# Reading the interface between a minibinder and an McjB-domain protein

The target is a microcin J25-processing protein McjB C-terminal domain-containing protein from Bacillota, possibly just one domain of it.

Target sequence: MKLARKLRLLLGLDKTALLSYLEAFLLLGWARTLLFRKFSKVAPSLGERGQETGRESDSALTPSMWRVAHSIQTVSQYTPWDSKCLVRAIAGMKMLERRGIGSTLYLGTAKDEDGKLIAHAWLRSGSHYISGAEVMDRFVVVDKFAKSAGTRSITEVSHDW

Starting minibinder, 71 residues: MTDKEFLEKAEKVAEKKPGDLTFEEAMEFAAYILGRRKDFKDPELRKLARRIWNKYAMGLTEEELDEADEQ

Folding the sequences together gives this model.
């Protein structure tokens, strides 16, 4: 693929889409660093434990939710690091929070085809699944975190992540 | 190995780093103890598995653990 063709395609995107891709790139990187931080310190920042946000979707917010989902899915294919389901779910939740959109992050476990125990994370906002839904039916939910609509983002309150 | 012995072993490993598990380590720990929870025949051992997760991964206090167990 010619580099010049890629540049022309990128220049064809509107400003909001390009900013969302940059945001997704940075937040995927940030979320990946959380994998190496203490879980007990990071988990409370994901939201209210054991709670779920509502399943109704506001049609006015649906375009923003899909832009987040699309940006995470698209950019994770091009990062130089592995953007696992947990990384995508955390980054997606943060992008939604920054827009005042509530979401619920699920942690689940299952056995793979070899009998090995595995974990998965996925993200829901309203009636829509933002990331990780393709395999979620195989997993049993073991924990969940809800971040309500209108919650101030961590960026507005603190420099700590 | 019995389910009880399995949980006791898992707890001893977790005691080395109480509340210090990284996110990645916590996900492996969740798969290890909570992925087997439905296989436990004893409902009290299913509760114990959840309590070990709450204590060592989520960092709950003994008071919070007791409240969680009553649900």
């Amino acid at each position: 693929m010619k580099l010049a063709r890629k540049l022309r395609l990128l220049l064809g995107l509107d400003k909001t889409a390009l900013l969302s891709y940059l945001e997704a790139f940075l937040l995927l990187g940030w979320a990946r660093t959380l994998l190496f931080r203490k879980f007990s310190k990071v988990a409370p920042s994901l939201g209210e434990r054991g709670q779920e946000t509502g399943r109704e979707s506001d049609s006015a917010l649906t375009p923003s939710m899909w832009r987040v989902a699309h940006s995470i899915q698209t950019v994770s294919q091009y990062t130089p690091w592995d953007s696992k389901c947990l990384v995508r779910a955390i980054a997606g939740m943060k992008m939604l929070e920054r827009r005042g959109i509530g979401s619920t992050l699920y942690l689940g476990t299952a056995k793979d085809e070899d009998g090995k125990l595995i974990a998965h994370a996925w993200l829901r906002s309203g009636s829509h699944y933002i990331s990780g839904a393709e395999v979620m039916d195989r997993f049993v939910v073991v924990d969940k975190f809800a971040k309500s609509a209108g919650t101030r983002s961590i960026t507005e309150v603190s420099h700590d992540w | 190995m019995t389910d009880k012995e399995f949980l006791e072993k898992a707890e001893k490993v977790a005691e080395k780093k109480p509340g210090d598990l990284t996110f990645e380590e916590a996900m492996e720990f969740a798969a290890y103890i909570l992925g087997r929870r439905k296989d436990f025949k004893d409902p009290e051992l299913r509760k114990l598995a959840r309590r070990i997760w709450n204590k060592y991964a989520m960092g709950l206090t003994e008071e919070e653990l007791d409240e969680a167990d009553e649900q």

The site spans two neighboring surfaces of the target. One is a stretch of helix and loop around Phe39, which the binder surrounds with Phe23 and Ala26 from helix 2 and Trp53, Ala57 and Met58 from helix 3. The other is a set of strands bearing target Leu107, Lys111, Leu117, Val142 and Asp143, with target Arg49 on a nearby loop.

All structures and binding changes here are computed predictions, not measurements. Each trial edits the template, meaning the best design so far, and is compared with it.

## Around target Phe39 and Arg49

Trial 1 is A26L+G35A, both in helix 2. Binder Ala26 rests against target Phe39, while binder Gly35 grazes target Thr109 and Leu117. The predicted effect on binding is strongly unfavorable, and the template stays. The variant has no reliable placement on the target, so its contacts cannot be read. Leucine may crowd Phe39, but the loss of the glycine could also contribute.

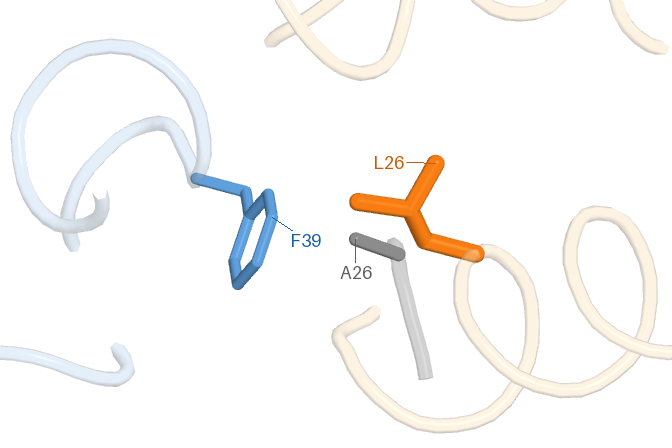
A26L beside target Phe39, with the old side chain in gray, the new one in orange and the target in blue. Each close-up shows one of several predicted models, with close polar atoms joined by dashes; a bond that most other predictions lack is treated as absent in the text.

Trial 2 is A57M+L60M. Binder Ala57 meets target Phe39 from helix 3, and binder Leu60, in the following loop, just reaches target Arg49. The computed consequence for complex formation is a large loss, and neither edit is kept. No dependable complex emerges. A long methionine may not fit where alanine sits, although the pairing leaves the cause open.

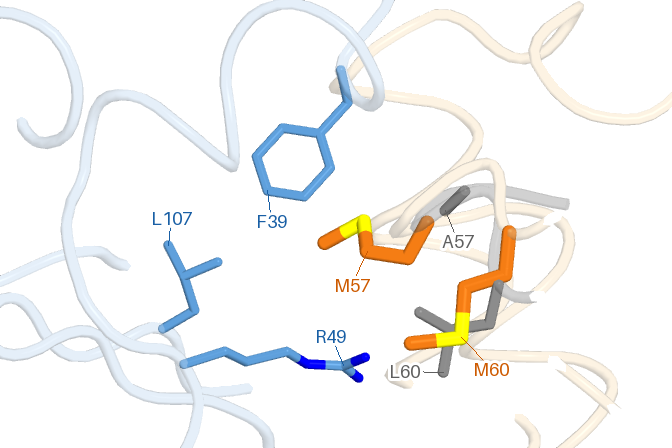
A57M+L60M with target Phe39, Arg49 and Leu107.

Trial 3, L60W, changes only the leucine that brushes target Arg49. The variant is expected to keep about the affinity of the template, which stays in place. Tryptophan lies more fully against Arg49, as aromatic rings often do with arginine, but extra contact at this edge appears to add little.

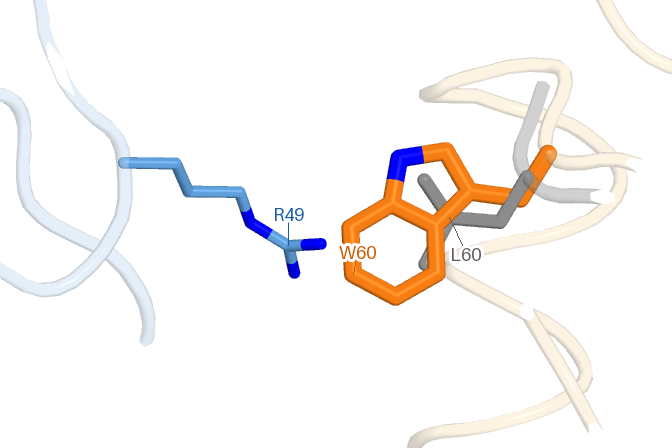
L60W next to target Arg49.

Trial 4 is A26L+Y32L, replacing the alanine against target Phe39 and a helix 2 tyrosine that skims target Leu117. The computed call on binding is strongly unfavorable, and the pair is dropped. The binder's position becomes uncertain. Sharing A26L with trial 1 makes crowding at Phe39 more plausible, though neither trial tests that edit alone.

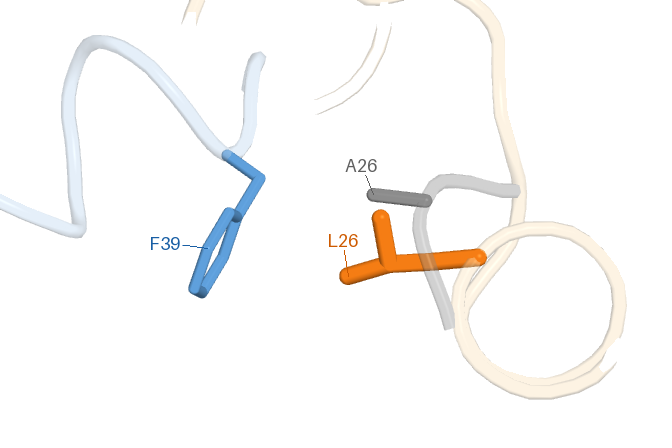
The A26L edit and target Phe39.

Trial 5 is D39K+M58Y. Binder Asp39, in a loop, forms a salt bridge with target Lys111, and binder Met58 lies against target Phe39, Ala43, Arg49 and Phe145. The predicted consequence for complex formation is a gain, and both edits enter the template.

Binder Lys39 finds no lasting partner. Binder Tyr58 stays against target Phe39 and Arg49 and hydrogen-bonds to Arg49 and Asp143. Elsewhere, binder Phe23 and Met27 lose touch with target Leu34 and Leu86, respectively. Tyrosine plausibly suits this mixed patch, offering a ring to its nonpolar part and a hydroxyl to its charged part, but the gain belongs to the pair of edits.

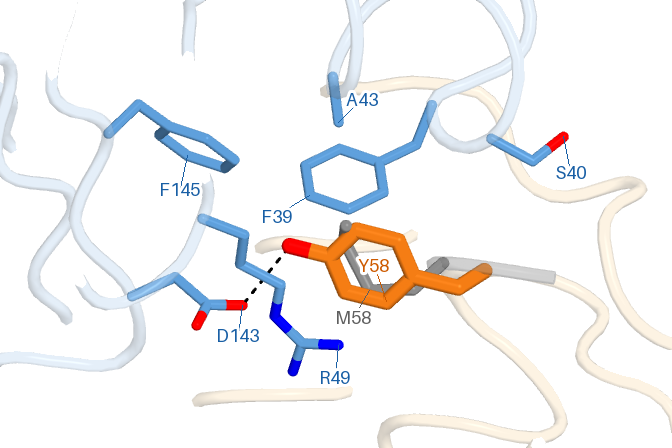
M58Y among target Phe39, Ser40, Ala43, Arg49, Asp143 and Phe145.

Trial 6 is W53M+A57G, in helix 3. Both old residues contact target Phe39. Binder Trp53 also hydrogen-bonds to target Asp143, and binder Ala57 shares a backbone hydrogen bond with target Ser40. The variant is predicted to lose much of its affinity and is set aside. It yields no trustworthy bound structure. Methionine lacks tryptophan's ring and hydrogen-bond donor, while glycine removes a methyl group and tends to loosen helices, so either could be responsible.

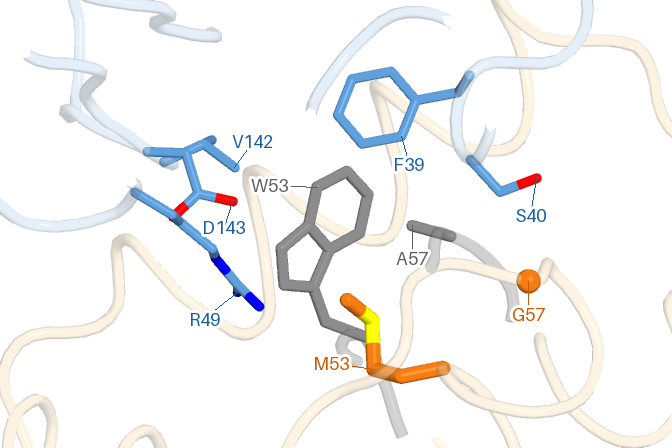
W53M+A57G laid onto the template's pose, with target Phe39, Ser40, Arg49, Val142 and Asp143.

## Binder position 58 and the loops flanking helix 2

Trial 7 is D20N+Y58M. Binder Asp20, in the loop before helix 2, forms a salt bridge with target Lys38, and binder Tyr58 links target Phe39, Arg49 and Asp143. The modelled effect on binding is strongly unfavorable, so the template holds. Asparagine still touches and hydrogen-bonds to Lys38, without the charge pairing. Methionine recovers its earlier packing but lacks tyrosine's hydrogen bonds. Weaker polar interactions at either position could account for the result.

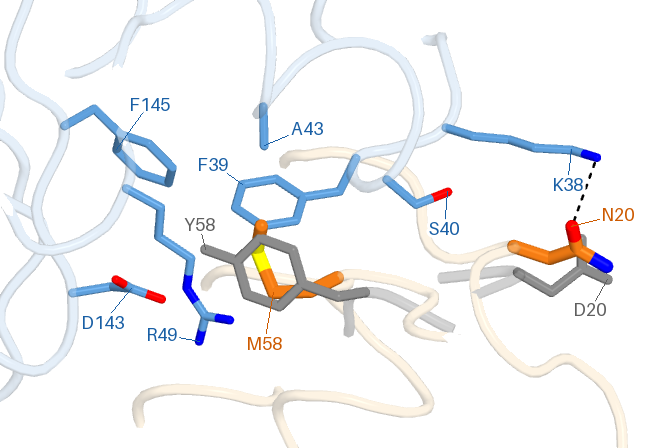
D20N+Y58M with target residues including Lys38, Phe39, Arg49 and Asp143.

Trial 8, Y58K, replaces only the tyrosine bonded to target Arg49 and Asp143. Its expected consequence for complex formation is a large loss, and tyrosine stays. Lysine reaches target Phe39 and Phe145 and forms a salt bridge with Asp143, but brings its positive charge close to Arg49. Binder Thr22 and Phe23 also lose some contacts, including Phe23's backbone bond to target Arg37, while other packing appears. Repulsion and the missing ring probably outweigh the salt bridge, a reminder to check a charged partner's neighbors.

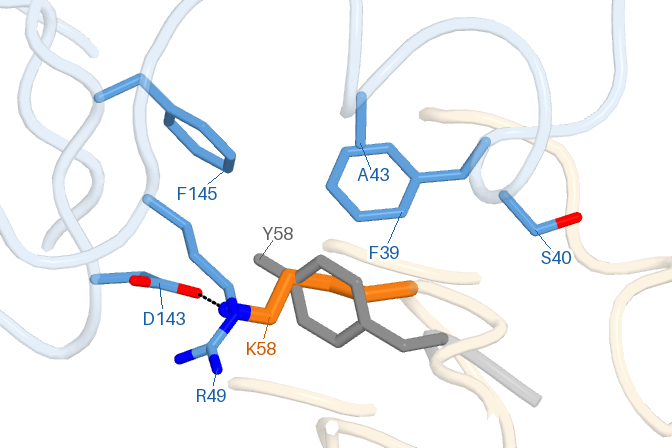
Y58K with target Phe39, Arg49, Asp143 and their neighbors.

Trial 9 is D20E+Y32K. Binder Asp20 pairs with target Lys38, and binder Tyr32 has only glancing contact with target Leu117. The variant is predicted to lose a great deal of affinity and is discarded. Its bound arrangement is unresolved. Glutamate preserves the charge, so its extra length may matter, or lysine at position 32 may disturb helix 2.

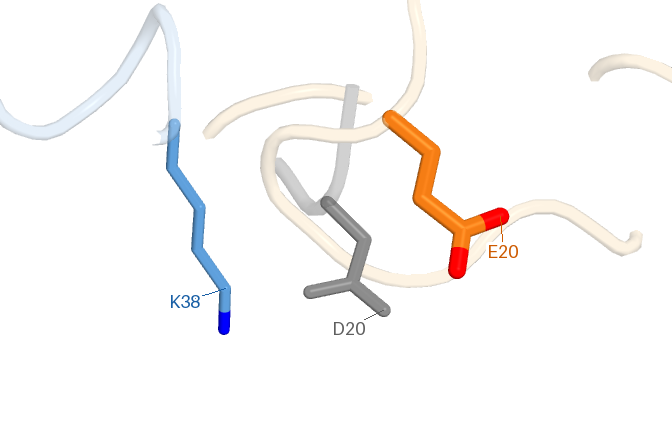
D20E laid onto the template's pose beside target Lys38.

Trial 10 is F29Q+Y58M. Binder Phe29, in helix 2, makes no consistent contact with the target, whereas binder Tyr58 engages target Phe39, Arg49 and Asp143. The predicted call is strongly unfavorable, and neither edit carries forward. Glutamine also stays off the target, and methionine touches target Phe39, Ala43 and Arg49 without hydrogen bonds. This echoes trial 7 in suggesting that tyrosine matters, but removing Phe29 might also weaken the binder's own fold.

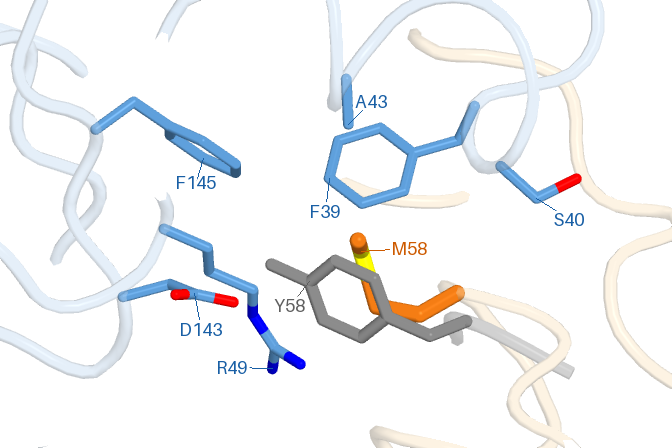
Y58M amid target Phe39, Ser40, Ala43, Arg49, Asp143 and Phe145.

Trial 11, F40K, changes a binder loop residue with no regular partner on the target. The computed consequence for complex formation is essentially no difference, and the template keeps phenylalanine. Lysine likewise finds no partner, though binder Tyr58 gains packing against target Asp143. The position probably tolerates this sharp chemical change because it lies outside the interface.

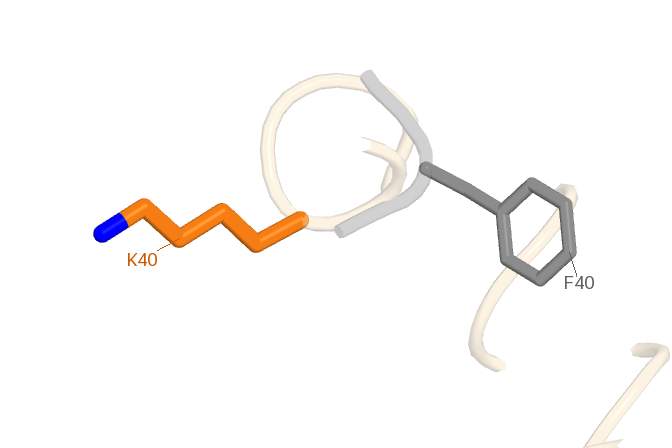
F40K with the old binder laid onto the new pose and no target residue near enough to draw.

## Beside target Phe39 and Ser40

Trial 12 is A57N, at the alanine that touches target Phe39 and bonds to the backbone of target Ser40. The variant is expected to lose affinity heavily, so alanine remains. There is no reliable complex to inspect. Asparagine is larger, more polar and less suited to a helix. Together with the paired methionine and glycine edits, this suggests a snug space that fits a methyl group.

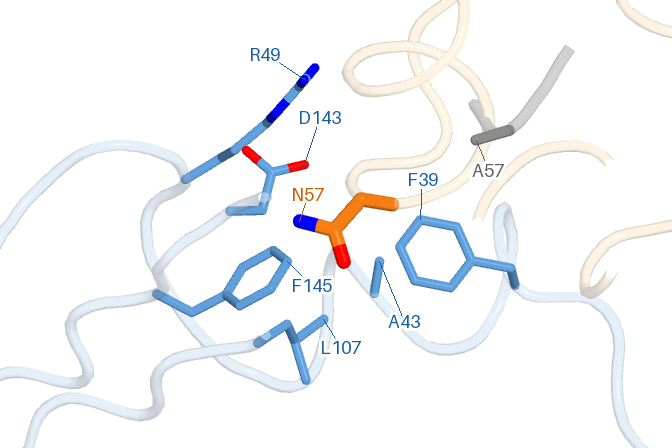
A57N laid onto the template's pose, with target Phe39, Ala43, Arg49, Leu107, Asp143 and Phe145.

Trial 13, A26I, changes the helix 2 alanine against target Phe39. Its predicted effect on binding is unfavorable, and it is not kept. Isoleucine still contacts Phe39, binder Thr22 gains target Arg37, and binder Met27 gains target Leu86 and His120. However, binder Trp53 loses its contact with Phe39. Added bulk seems to disrupt the shared packing around that ring, which would fit the leucine variants too.

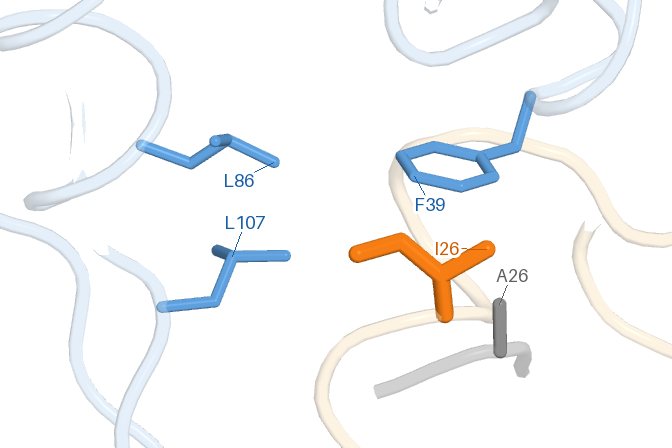
A26I with target Phe39, Leu86 and Leu107.

Trial 14 is G19N, at a binder loop glycine whose backbone hydrogen-bonds to target Ser40. The modelled consequence for complex formation is a loss, and glycine stays. Asparagine also bonds to Ser40, and binder Glu24 gains packing against target Leu35, so the contacts do not explain the result. The loop may prefer a backbone shape that glycine adopts more easily.

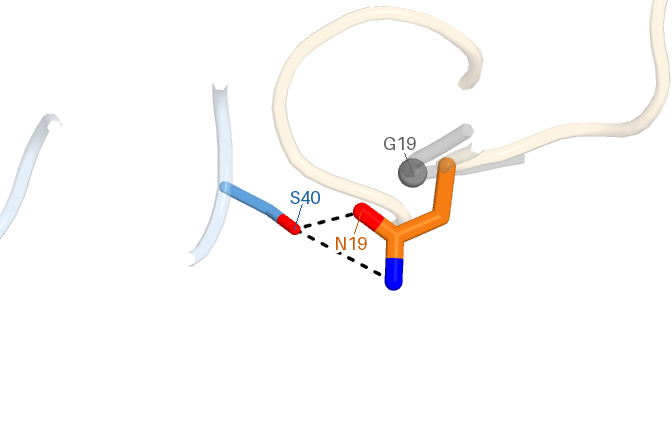
G19N beside target Ser40.

## The target's strands and the binder's N-terminal half

Trial 15 is A31Y+W53M. Binder Ala31 sits against target Leu117, and binder Trp53 spans target Phe39 and Asp143. The variant is predicted to lose much of its affinity, leaving the template unchanged. It cannot be placed on the target with any certainty. W53M also features in trial 6, which casts suspicion on it, but tyrosine could be too large for position 31.

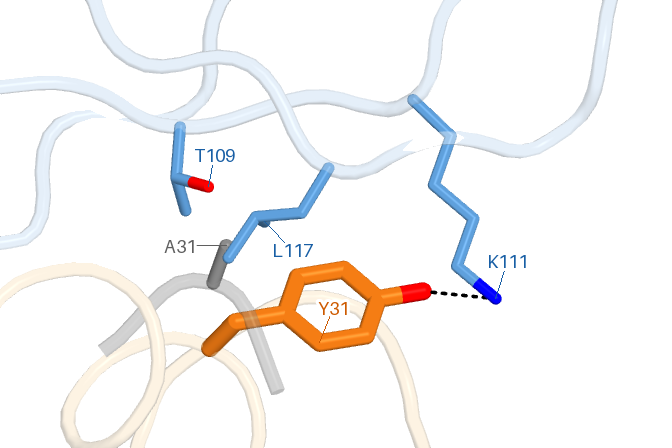
A31Y with target Thr109, Lys111 and Leu117.

Trial 16, L34F, changes the helix 2 leucine that rests on target Val142. The computed call on binding is favorable, and Phe34 joins the template. Its partner is still Val142. A broader, more rigid side chain may cover this nonpolar spot on the strand better, although no new contact confirms that.

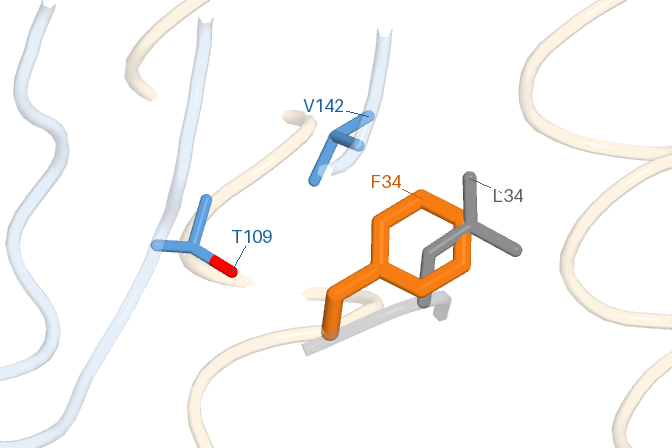
L34F with target Thr109 and Val142.

Trial 17 is A14P, at a binder loop alanine without lasting target contact. The predicted consequence for complex formation is a gain, and Pro14 is carried forward. Proline stays off the target too, but binder Ala31 now meets target Thr109, and binder Gly35 forms a backbone hydrogen bond with target Lys111. Proline restricts backbone motion, so it may steady the loop and indirectly help seat helix 2.

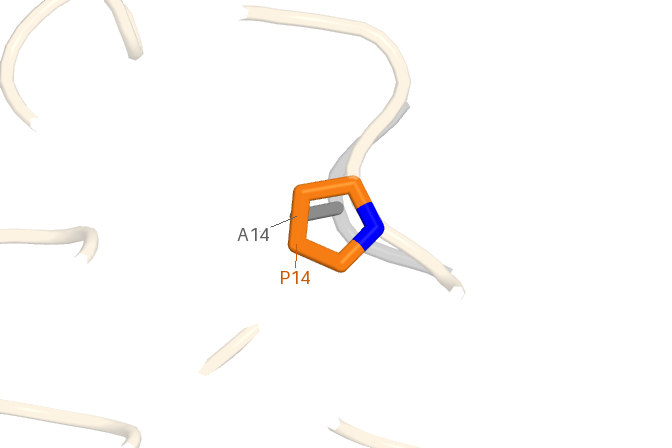
A14P, with no target residue close enough to draw.

## Along target Lys38 to Ser40

Trial 18, A57I, replaces the helix 3 alanine that contacts target Phe39 and Ser40. The variant is expected to lose a great deal of affinity and is dropped. Isoleucine touches Phe39, but the Ser40 bond disappears. So do the backbone bonds from binder Phe23 to target Leu35 and from binder Gly35 to target Lys111, along with binder Ala31's contact with target Ile118. The branched side chain probably wedges the surfaces apart, suggesting that nonpolar character alone is not enough here.

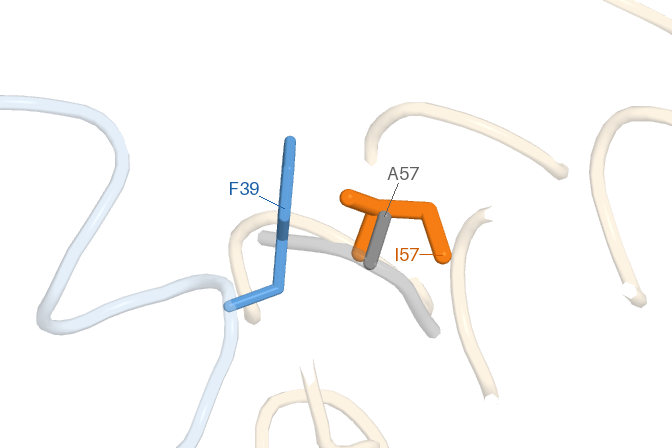
A57I against target Phe39.

Trial 19 is D20P, at the loop aspartate paired with target Lys38. The predicted effect on binding is unfavorable, and aspartate stays. Proline lies against Lys38 but cannot form a salt bridge. Binder Gly19 also loses its bond to target Ser40, and binder Phe23 its contact with target Ile90. Both charge and loop geometry probably matter, consistent with the paired asparagine and glutamate edits.

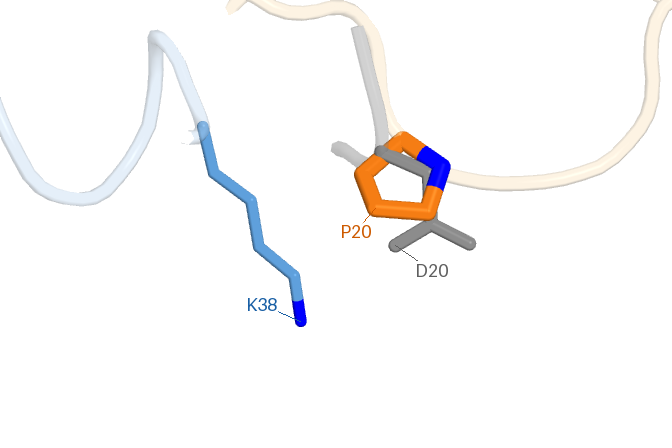
D20P beside target Lys38.

## The whole interface

The best design carries A14P+L34F+D39K+M58Y. It is predicted to bind far better than the starting design, and its interface is modelled with confidence.

Final sequence: MTDKEFLEKAEKVPEKKPGDLTFEEAMEFAAYIFGRRKKFKDPELRKLARRIWNKYAYGLTEEELDEADEQ

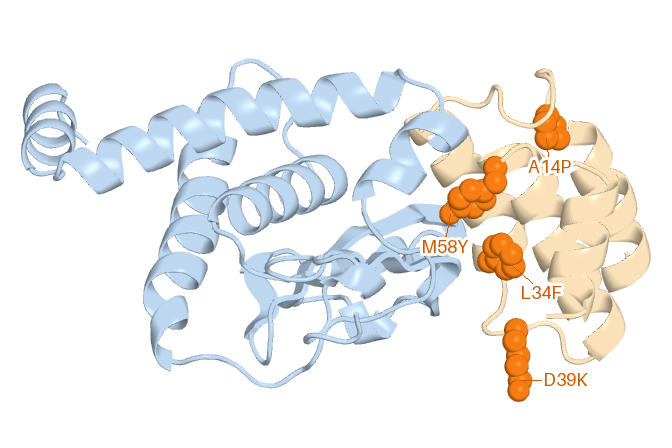
The final complex, with the target in pale blue, the binder in pale orange and the side chains that differ from the start as orange spheres.

The predictions favor a close fit around target Phe39, with small alanines at binder positions 26 and 57 among the larger Phe23, Met27, Trp53 and Tyr58. Binder Phe23, never edited, fills a nonpolar patch that includes target Leu35, Val42, Leu86 and Ile90. Binder Trp53 and Tyr58 combine aromatic packing with hydrogen bonds to target Asp143, and Tyr58 also bonds to target Arg49, though the case for Trp53 rests on paired edits.

Along the target's strands, the predictions favor phenylalanine over leucine at binder position 34, against target Val142. In the binder loop before helix 2, they favor proline at 14, glycine at 19 and aspartate at 20, opposite target Lys38. They argue against extra bulk at binder positions 26 and 57, a positive charge at 58 beside target Arg49, and edits that gain a local contact at the expense of backbone hydrogen bonds across the interface.